# Substitutions in a nanobody against YheE

The target was the protein YheE, or possibly one domain of it: MISHFQWKELKNNLVRSEWAFSFFHEGHYYTGTYFKDGSINWNQDTLTLEKKKLLEPKLHDLMLFHVYENH

The starting nanobody (VHH) was: QVQLQESGGGLVQPGSSLRLSCAASGFDFDNFGMHWVRQAPGKGPEWVSIIGATGLFINYATSVKGRFSISRDNPSKTLYLQMNSLRPEDSAVYYCARQRSPLDTDLDLDGFPYRGQGTQVTVSS

Structure prediction before any mutation:
């Protein structure tokens, strides 16, 4: 469903609280910033609430997997 | 308001199986990871398992790995714990708990503020 998921810890020496992410879903490319409190800043200004409700639970699981696995 | 209600506990013999359920309401269940936590008499709470919002992420305490299986059914807003090969040391009150936030991985908290009343599991010969 989601493919080519990538993330990168943003350079913040005071608080390691942000990740840039990117992925494909159904042929569309999504990018944004994920924060430690679970809030998300999507780079796509036209992302509908319906699409966010579909994608955000999946993104939460992917980030939880990578954060938990890497500490 | 967050409401969680556990069920399915009981008194069983060693080697038996039980399936616990947790009915959730008052929050967007589909958007939160869920935990099972247990507490035996005279002991602090012990984290048992976590499942992410979609079920993609699952993990277990080493003491139950291979014997317990966590799952969820998002349409019915229900969390489950299948417990196989039960041992006397598994005897405890079992609580389901919601994370405070999606990346809250604090597994040794002295409290899960979003948890139910618990269901008693007693394993004895």
């Amino acid at each position: 469903m989601i493919s080519h998921f990538q993330w990168k810890e943003l350079k913040n020496n005071l608080v390691r609280s942000e990740w840039a992410f990117s992925f494909f879903h159904e042929g569309h490319y999504y990018t944004g910033t994920y924060f430690k409190d679970g809030s998300i800043n999507w780079n796509q200004d036209t992302l509908t609430l319906e699409k966010k409700k579909l994608l955000e639970p999946k993104l939460h699981d992917l980030m939880l997997f990578h954060v938990y696995e890497n500490h | 308001q967050v409401q969680l209600q556990e069920s399915g506990g009981g008194l069983v013999q060693p080697g038996s199986s039980l399936r616990l359920s947790c009915a959730a309401s008052g929050f967007d269940f589909d958007n939160f990871g869920m935990h099972w936590v247990r507490q035996a008499p005279g002991k602090g709470p012990e984290w048992v398992s976590i499942i992410g919002a979609t079920g993609l992420f699952i993990n277990y305490a080493t003491s139950v790995k291979g014997r317990f299986s966590i799952s969820r059914d998002n349409p019915s807003k229900t969390l489950y714990l299948q417990m196989n090969s039960l041992r006397p040391e598994d005897s405890a009150v079992y609580y389901c708990a919601r994370q405070r936030s999606p990346l809250d991985t604090d597994l040794d908290l002295d409290g899960f503020p979003y948890r139910g009343q618990g269901t008693q599991v007693t394993v004895s010969s």

The site combined a helical stretch of the target, from E56 to Y68, with strand residues W19, Y34 and G38 and loop residues K36 and D37. It offered both charged and hydrophobic side chains.

Every binding effect and structure described here was predicted by computation, not measured. Each design was made from, and compared with, the best so far, called the template. Numbering is sequential along each chain rather than by an antibody scheme, and residues are the nanobody's unless marked as the target's.

## Design 1: L56->I + L103->Y

Isoleucine at 56 in CDR2 and tyrosine at 103 in CDR3 left computed binding about the same. Neither this design nor the starting nanobody could be placed reliably on the target, so contacts offered no explanation. The starting sequence remained the template.

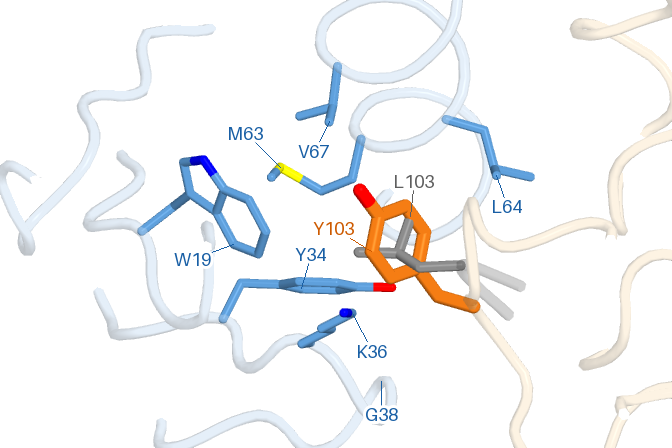
L103->Y near target W19, Y34, M63 and L64, with the old side chain gray, the new one orange and target residues blue. Here and below, any dashes link polar atoms that lie close in one sampled model; the text follows the consensus of the predictions, so the two can differ.

## Design 2: S101->P

With proline at 101 in CDR3, predicted affinity decreased. Proline restricts the backbone and removes a hydrogen-bond donor, but without a dependable pose the cause stayed unknown.

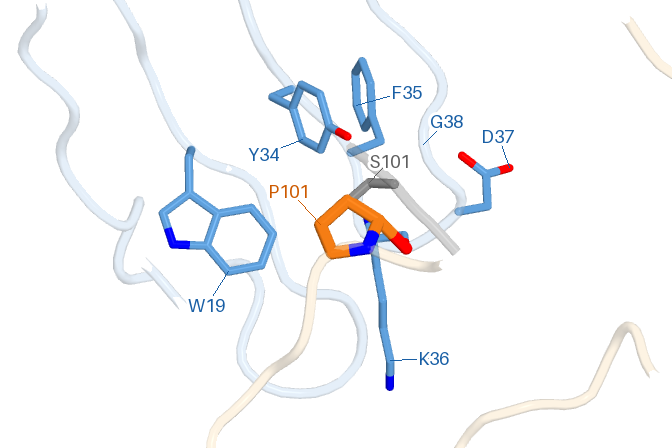
S101->P near target W19, Y34 and K36, with the old binder laid onto the new pose.

## Design 3: T54->A + L107->Q

Alanine at 54 in CDR2 and glutamine at 107 in CDR3 made the nanobody more likely to bind, by the model. A well-defined pose emerged, in which A54 lay against target P57 and K58 and hydrogen-bonded through its backbone to target D61. Q107 made no consistent contact.

The smaller residue may have helped CDR2 settle against the helix, although neither substitution was tested alone. Both were carried forward in the new template.

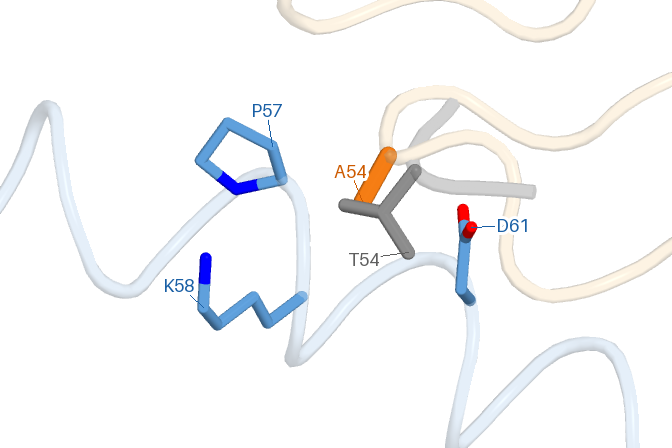
T54->A beside target P57, K58 and D61.

## Design 4: N31->R + A54->Y

Computed binding went down with arginine at 31 in CDR1 and tyrosine at 54. N31 had rested on target H60, and A54 on target P57 and K58, but now the pose was uncertain. Either larger side chain could have crowded the helix.

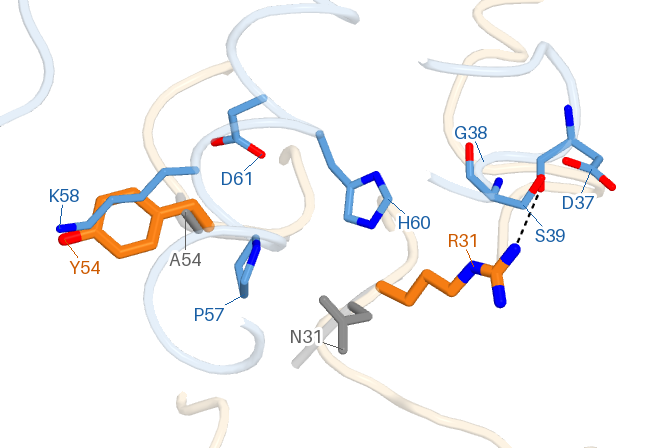
N31->R + A54->Y near target P57, K58, H60 and D61.

## Design 5: A53->Q

Glutamine at 53 in CDR2 decreased predicted affinity sharply. A53 had touched target P57 while its backbone hydrogen-bonded to target D61, and no reliable pose survived the substitution. This template apparently accommodated the longer, polar side chain poorly.

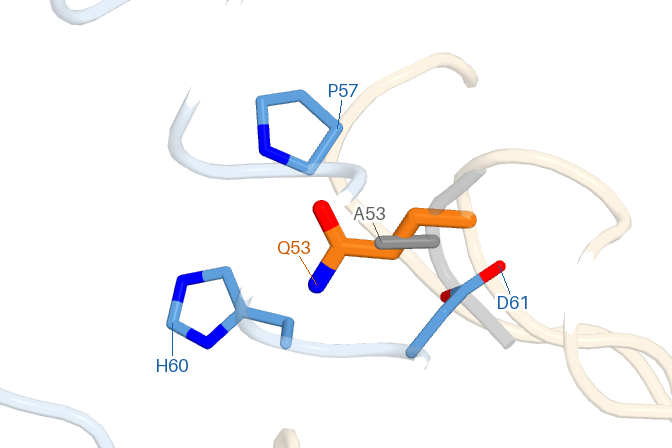
A53->Q beside target P57, H60 and D61.

## Design 6: A54->V + R100->K

The design with valine at 54 and lysine at 100 in CDR3 was less likely to bind, by the model. V54 kept alanine's contacts and added packing against target D61, while neither residue at 100 engaged the target steadily. The contacts did not explain the loss.

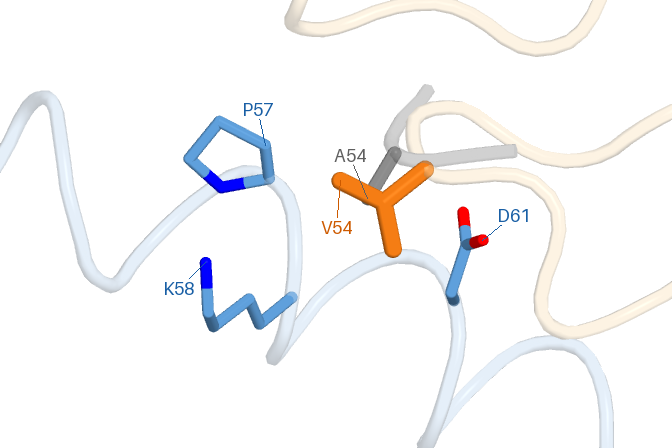
A54->V with target P57, K58 and D61.

## Design 7: G55->K + P102->S

Lysine at 55 in CDR2 and serine at 102 in CDR3 sent computed binding far down. The G55 backbone had hydrogen-bonded to target D61, and P102 had sat against target G38 and H60. The variant had no clear placement, perhaps because CDR2 needed glycine's flexibility or CDR3 needed proline's rigid ring.

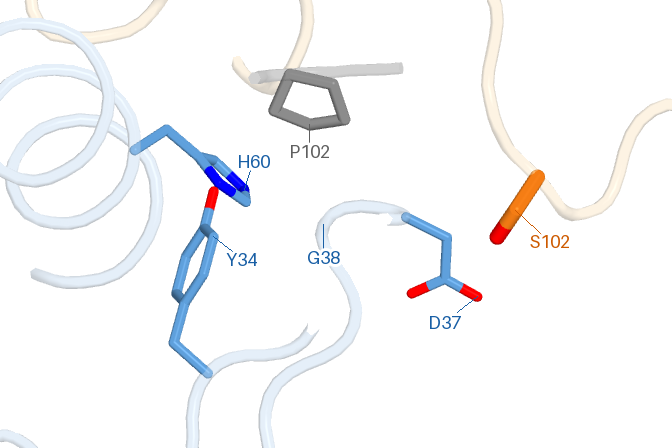
P102->S near target G38 and H60, with the variant laid onto the template's pose.

## Design 8: A53->L + L56->F + L103->I

Predicted affinity decreased greatly with leucine at 53, phenylalanine at 56 and isoleucine at 103. In the template, L56 met target K58 and D61, and L103 occupied a hydrophobic patch formed by target W19, Y34, M63, L64 and V67. All the replacements were nonpolar, yet the pose became unreliable, suggesting a mismatch of shape at one or more positions.

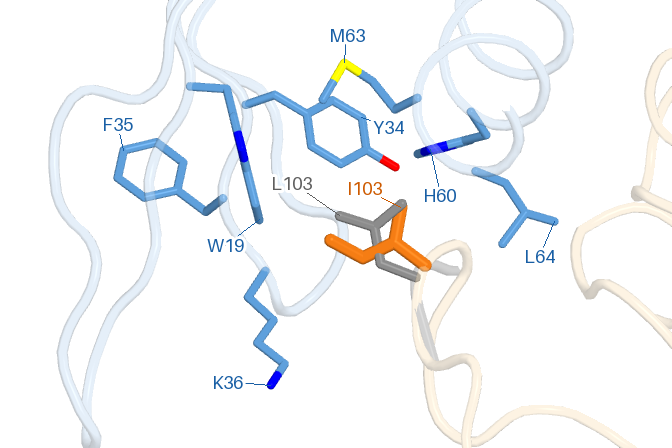
L103->I among target W19, Y34, M63 and L64.

## Design 9: N31->L + A53->F + F57->Y

Combining leucine at 31, phenylalanine at 53 and tyrosine at 57 left the nanobody far less likely to bind, by the model. F57, in CDR2, had leaned on target L64, F65 and Y68, a largely nonpolar surface where an added hydroxyl might be costly. With the pose unresolved, the substitutions at the former contacts with target H60 and P57 were also suspects.

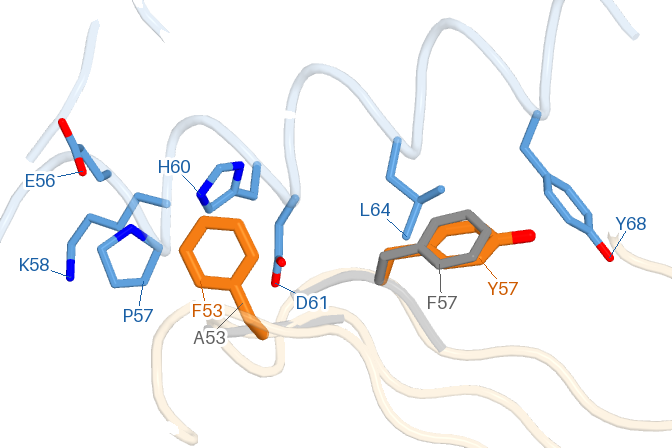
A53->F + F57->Y near target P57, D61, L64 and Y68, overlaid on the template's pose.

## Design 10: A54->V

On its own, valine at 54 decreased predicted affinity. It again retained the contacts with target P57 and K58 and the backbone bond to target D61, and packed against that aspartate too. Extra contact therefore did not guarantee a gain, and valine could account for the loss in design 6.

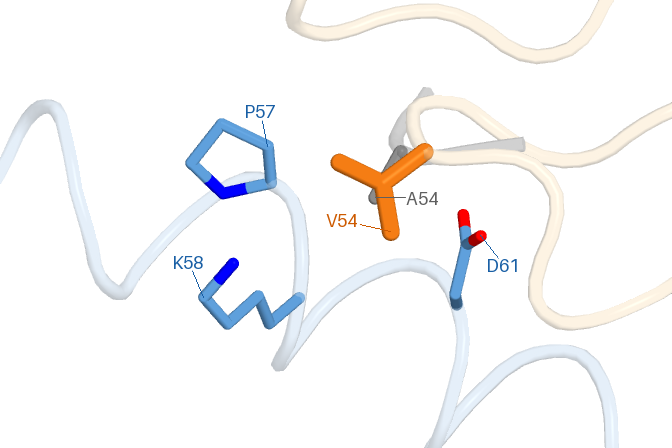
A54->V next to target P57, K58 and D61.

## Design 11: A53->R + N59->M

Computed binding went down steeply when CDR2 received arginine at 53 and methionine at 59. No trustworthy pose remained. Methionine could not reproduce asparagine's polar side chain, possibly costing the hydrogen bond to target Y68, and arginine may have fitted poorly beside target P57.

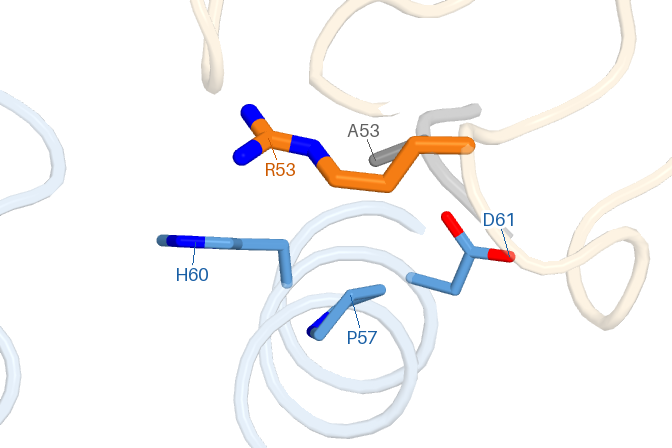
A53->R beside target P57, H60 and D61.

## Design 12: I50->M

Methionine at 50 in CDR2 left predicted affinity essentially unchanged. Neither hydrophobic side chain contacted the target consistently, which fitted the neutral result. The template kept I50.

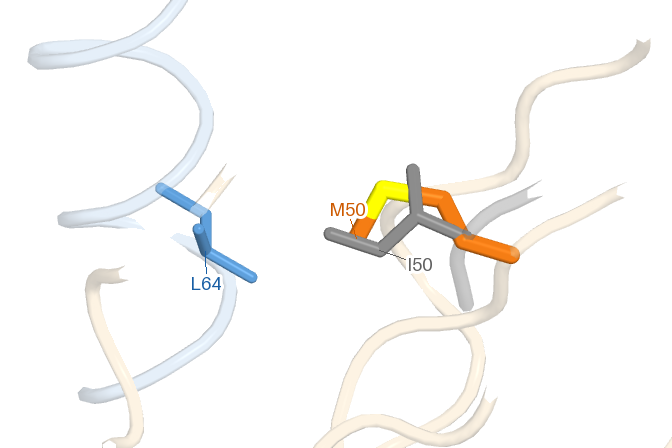
I50->M with target L64.

## Design 13: F32->Y + G33->A + A53->Q

Tyrosine at 32 and alanine at 33 in CDR1, together with glutamine at 53, brought computed binding down. Positions 32 and 33 had lacked stable contacts, and the new pose was doubtful. The loss was milder than with A53->Q alone, for reasons the contacts did not reveal.

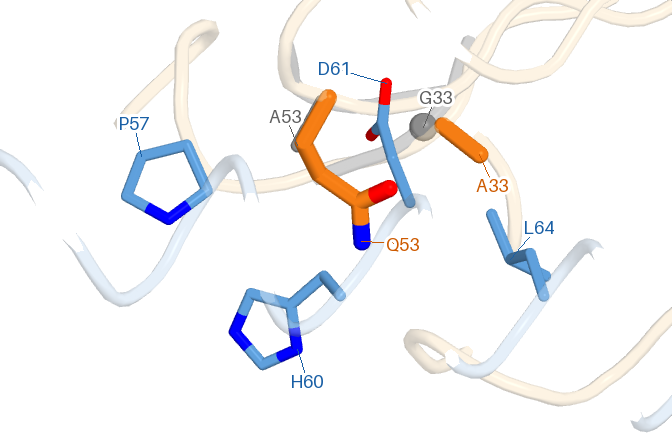
G33->A + A53->Q near target P57, H60, D61 and L64.

## Design 14: D30->Y + G52->P

By the model, tyrosine at 30 in CDR1 and proline at 52 in CDR2 made binding less likely. D30 had only grazed target P57, as G52 had target D61 and L64. The variant could not be placed with confidence, possibly because proline distorted CDR2 or tyrosine added unwelcome bulk.

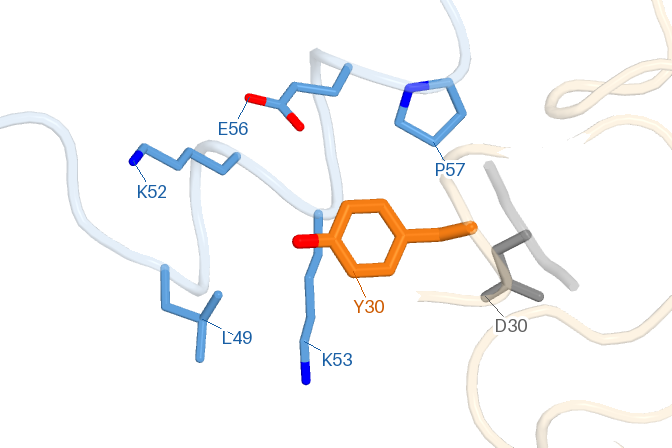
D30->Y near target K53, E56 and P57.

## Design 15: A54->K + F57->K + L103->W

Lysines at 54 and 57 with tryptophan at 103 caused a large decrease in predicted affinity. The pose became indeterminate, and each substitution offered a plausible reason. K54 brought positive charge near target K58, K57 replaced a hydrophobic contact with a charged group, and W103 may have outgrown leucine's patch.

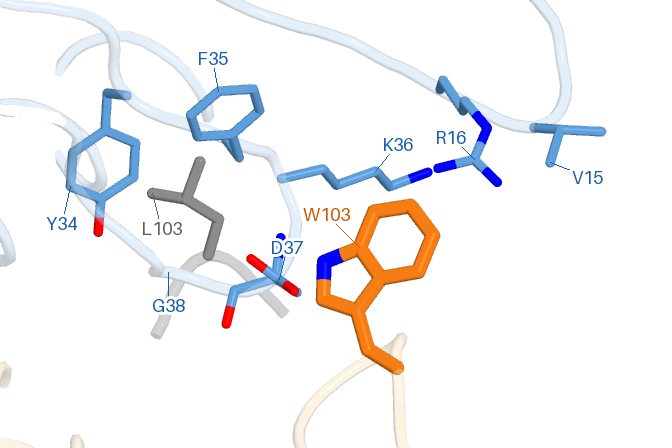
L103->W near target Y34, K36 and G38, with the variant laid onto the template's pose.

## Design 16: A54->V + F57->Y + D110->G

With valine at 54, tyrosine at 57 and glycine at 110 in CDR3, computed binding went down. D110 had made no lasting contact, whereas F57 had met target L64, F65 and Y68. Valine alone had preserved a defined pose, so its loss here suggested a role for the other substitutions.

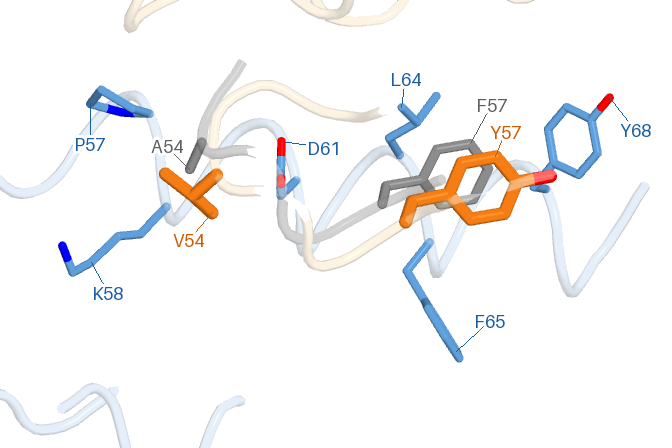
A54->V + F57->Y along target P57, D61, L64, F65 and Y68.

## Design 17: A54->V + D108->N

Predicted affinity decreased when valine at 54 was paired with asparagine at 108 in CDR3. V54 made the same contacts as in design 10, and position 108 had no steady partner before or after. Removing that negative charge did not offset valine's apparent cost.

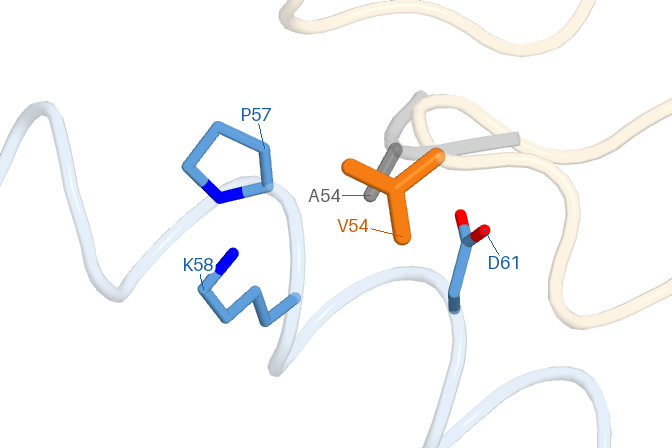
A54->V facing target P57, K58 and D61.

## Design 18: A54->V + F57->L + Q107->R

Valine at 54, leucine at 57 and arginine at 107 made computed binding go up. L57 kept phenylalanine's contacts with target L64, F65 and Y68 and gained a backbone hydrogen bond to target D61. R107 hydrogen-bonded to target Y68, where glutamine had found no stable partner, and the unchanged L56 newly reached target L62 and F65.

The smaller leucine may have let CDR2 sit closer to the helix. V54 made its usual contacts and had been unfavorable alone, so the gain probably involved L57, R107 or both. This design became the template.

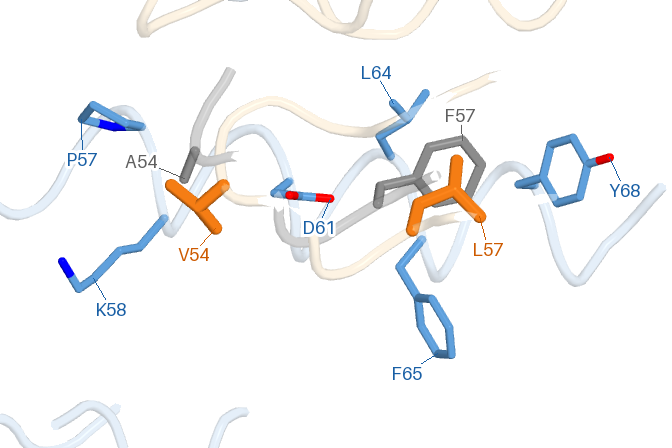
A54->V + F57->L along target P57, D61, L64, F65 and Y68.

## Design 19: A53->Q

Glutamine at 53 increased predicted affinity on this template and was kept. Q53 preserved alanine's contact with target P57 and its backbone bond to target D61, and added packing against target H60 and D61. D30 also settled onto target P57.

The same substitution had been strongly unfavorable in design 5. The intervening changes at 54, 57 and 107 had presumably seated the loop so that glutamine could fit.

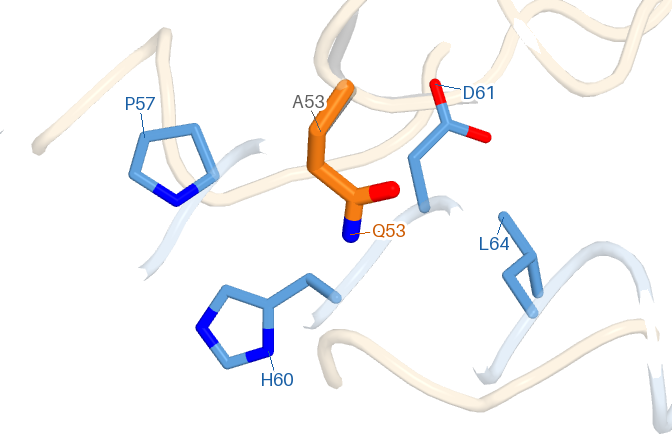
A53->Q beside target P57, H60, D61 and L64.

## The resulting nanobody

Design 19 was the best overall and, by the model, far more likely to bind than the start. It carried A53->Q + T54->V + F57->L + L107->R: QVQLQESGGGLVQPGSSLRLSCAASGFDFDNFGMHWVRQAPGKGPEWVSIIGQVGLLINYATSVKGRFSISRDNPSKTLYLQMNSLRPEDSAVYYCARQRSPLDTDRDLDGFPYRGQGTQVTVSS

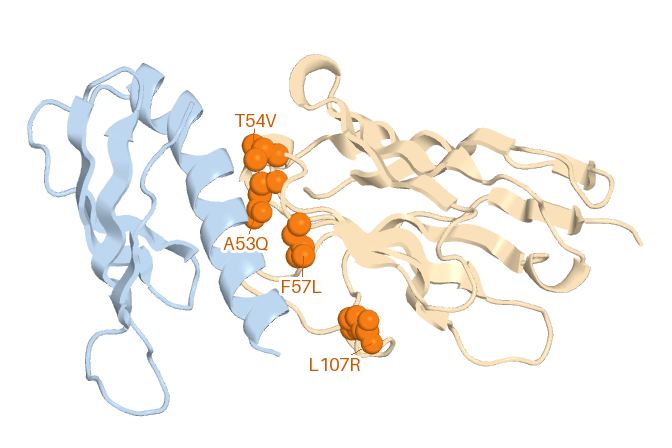
The whole complex, with the target pale blue, the nanobody pale orange and side chains that differ from the start as orange spheres.

## What YheE wants from a binder

The predictions favored a CDR2 whose backbone, from 53 through 57, hydrogen-bonded to target D61, with glycine retained at 55. Leucines at 56 and 57 covered the helix's hydrophobic surface, while polar N59 and R107 hydrogen-bonded to target Y68, which I50 and T105 also touched. D30, N31, Q53 and V54 gathered around target P57, K58 and H60. In CDR3, proline at 102 met target G38 and H60, and leucine at 103 suited the patch around target W19 and M63.

The predictions disfavored designs with tyrosine or lysine at 54 or 57, proline at 52 or 101, or replacements of G55, N59, P102 or L103 once the pose had formed, although most of that evidence came from combined substitutions. Positions 53 and 54 depended on context. Alanine was preferred at both alongside F57 and Q107, whereas glutamine at 53 paid off only in the company of V54, L57 and R107.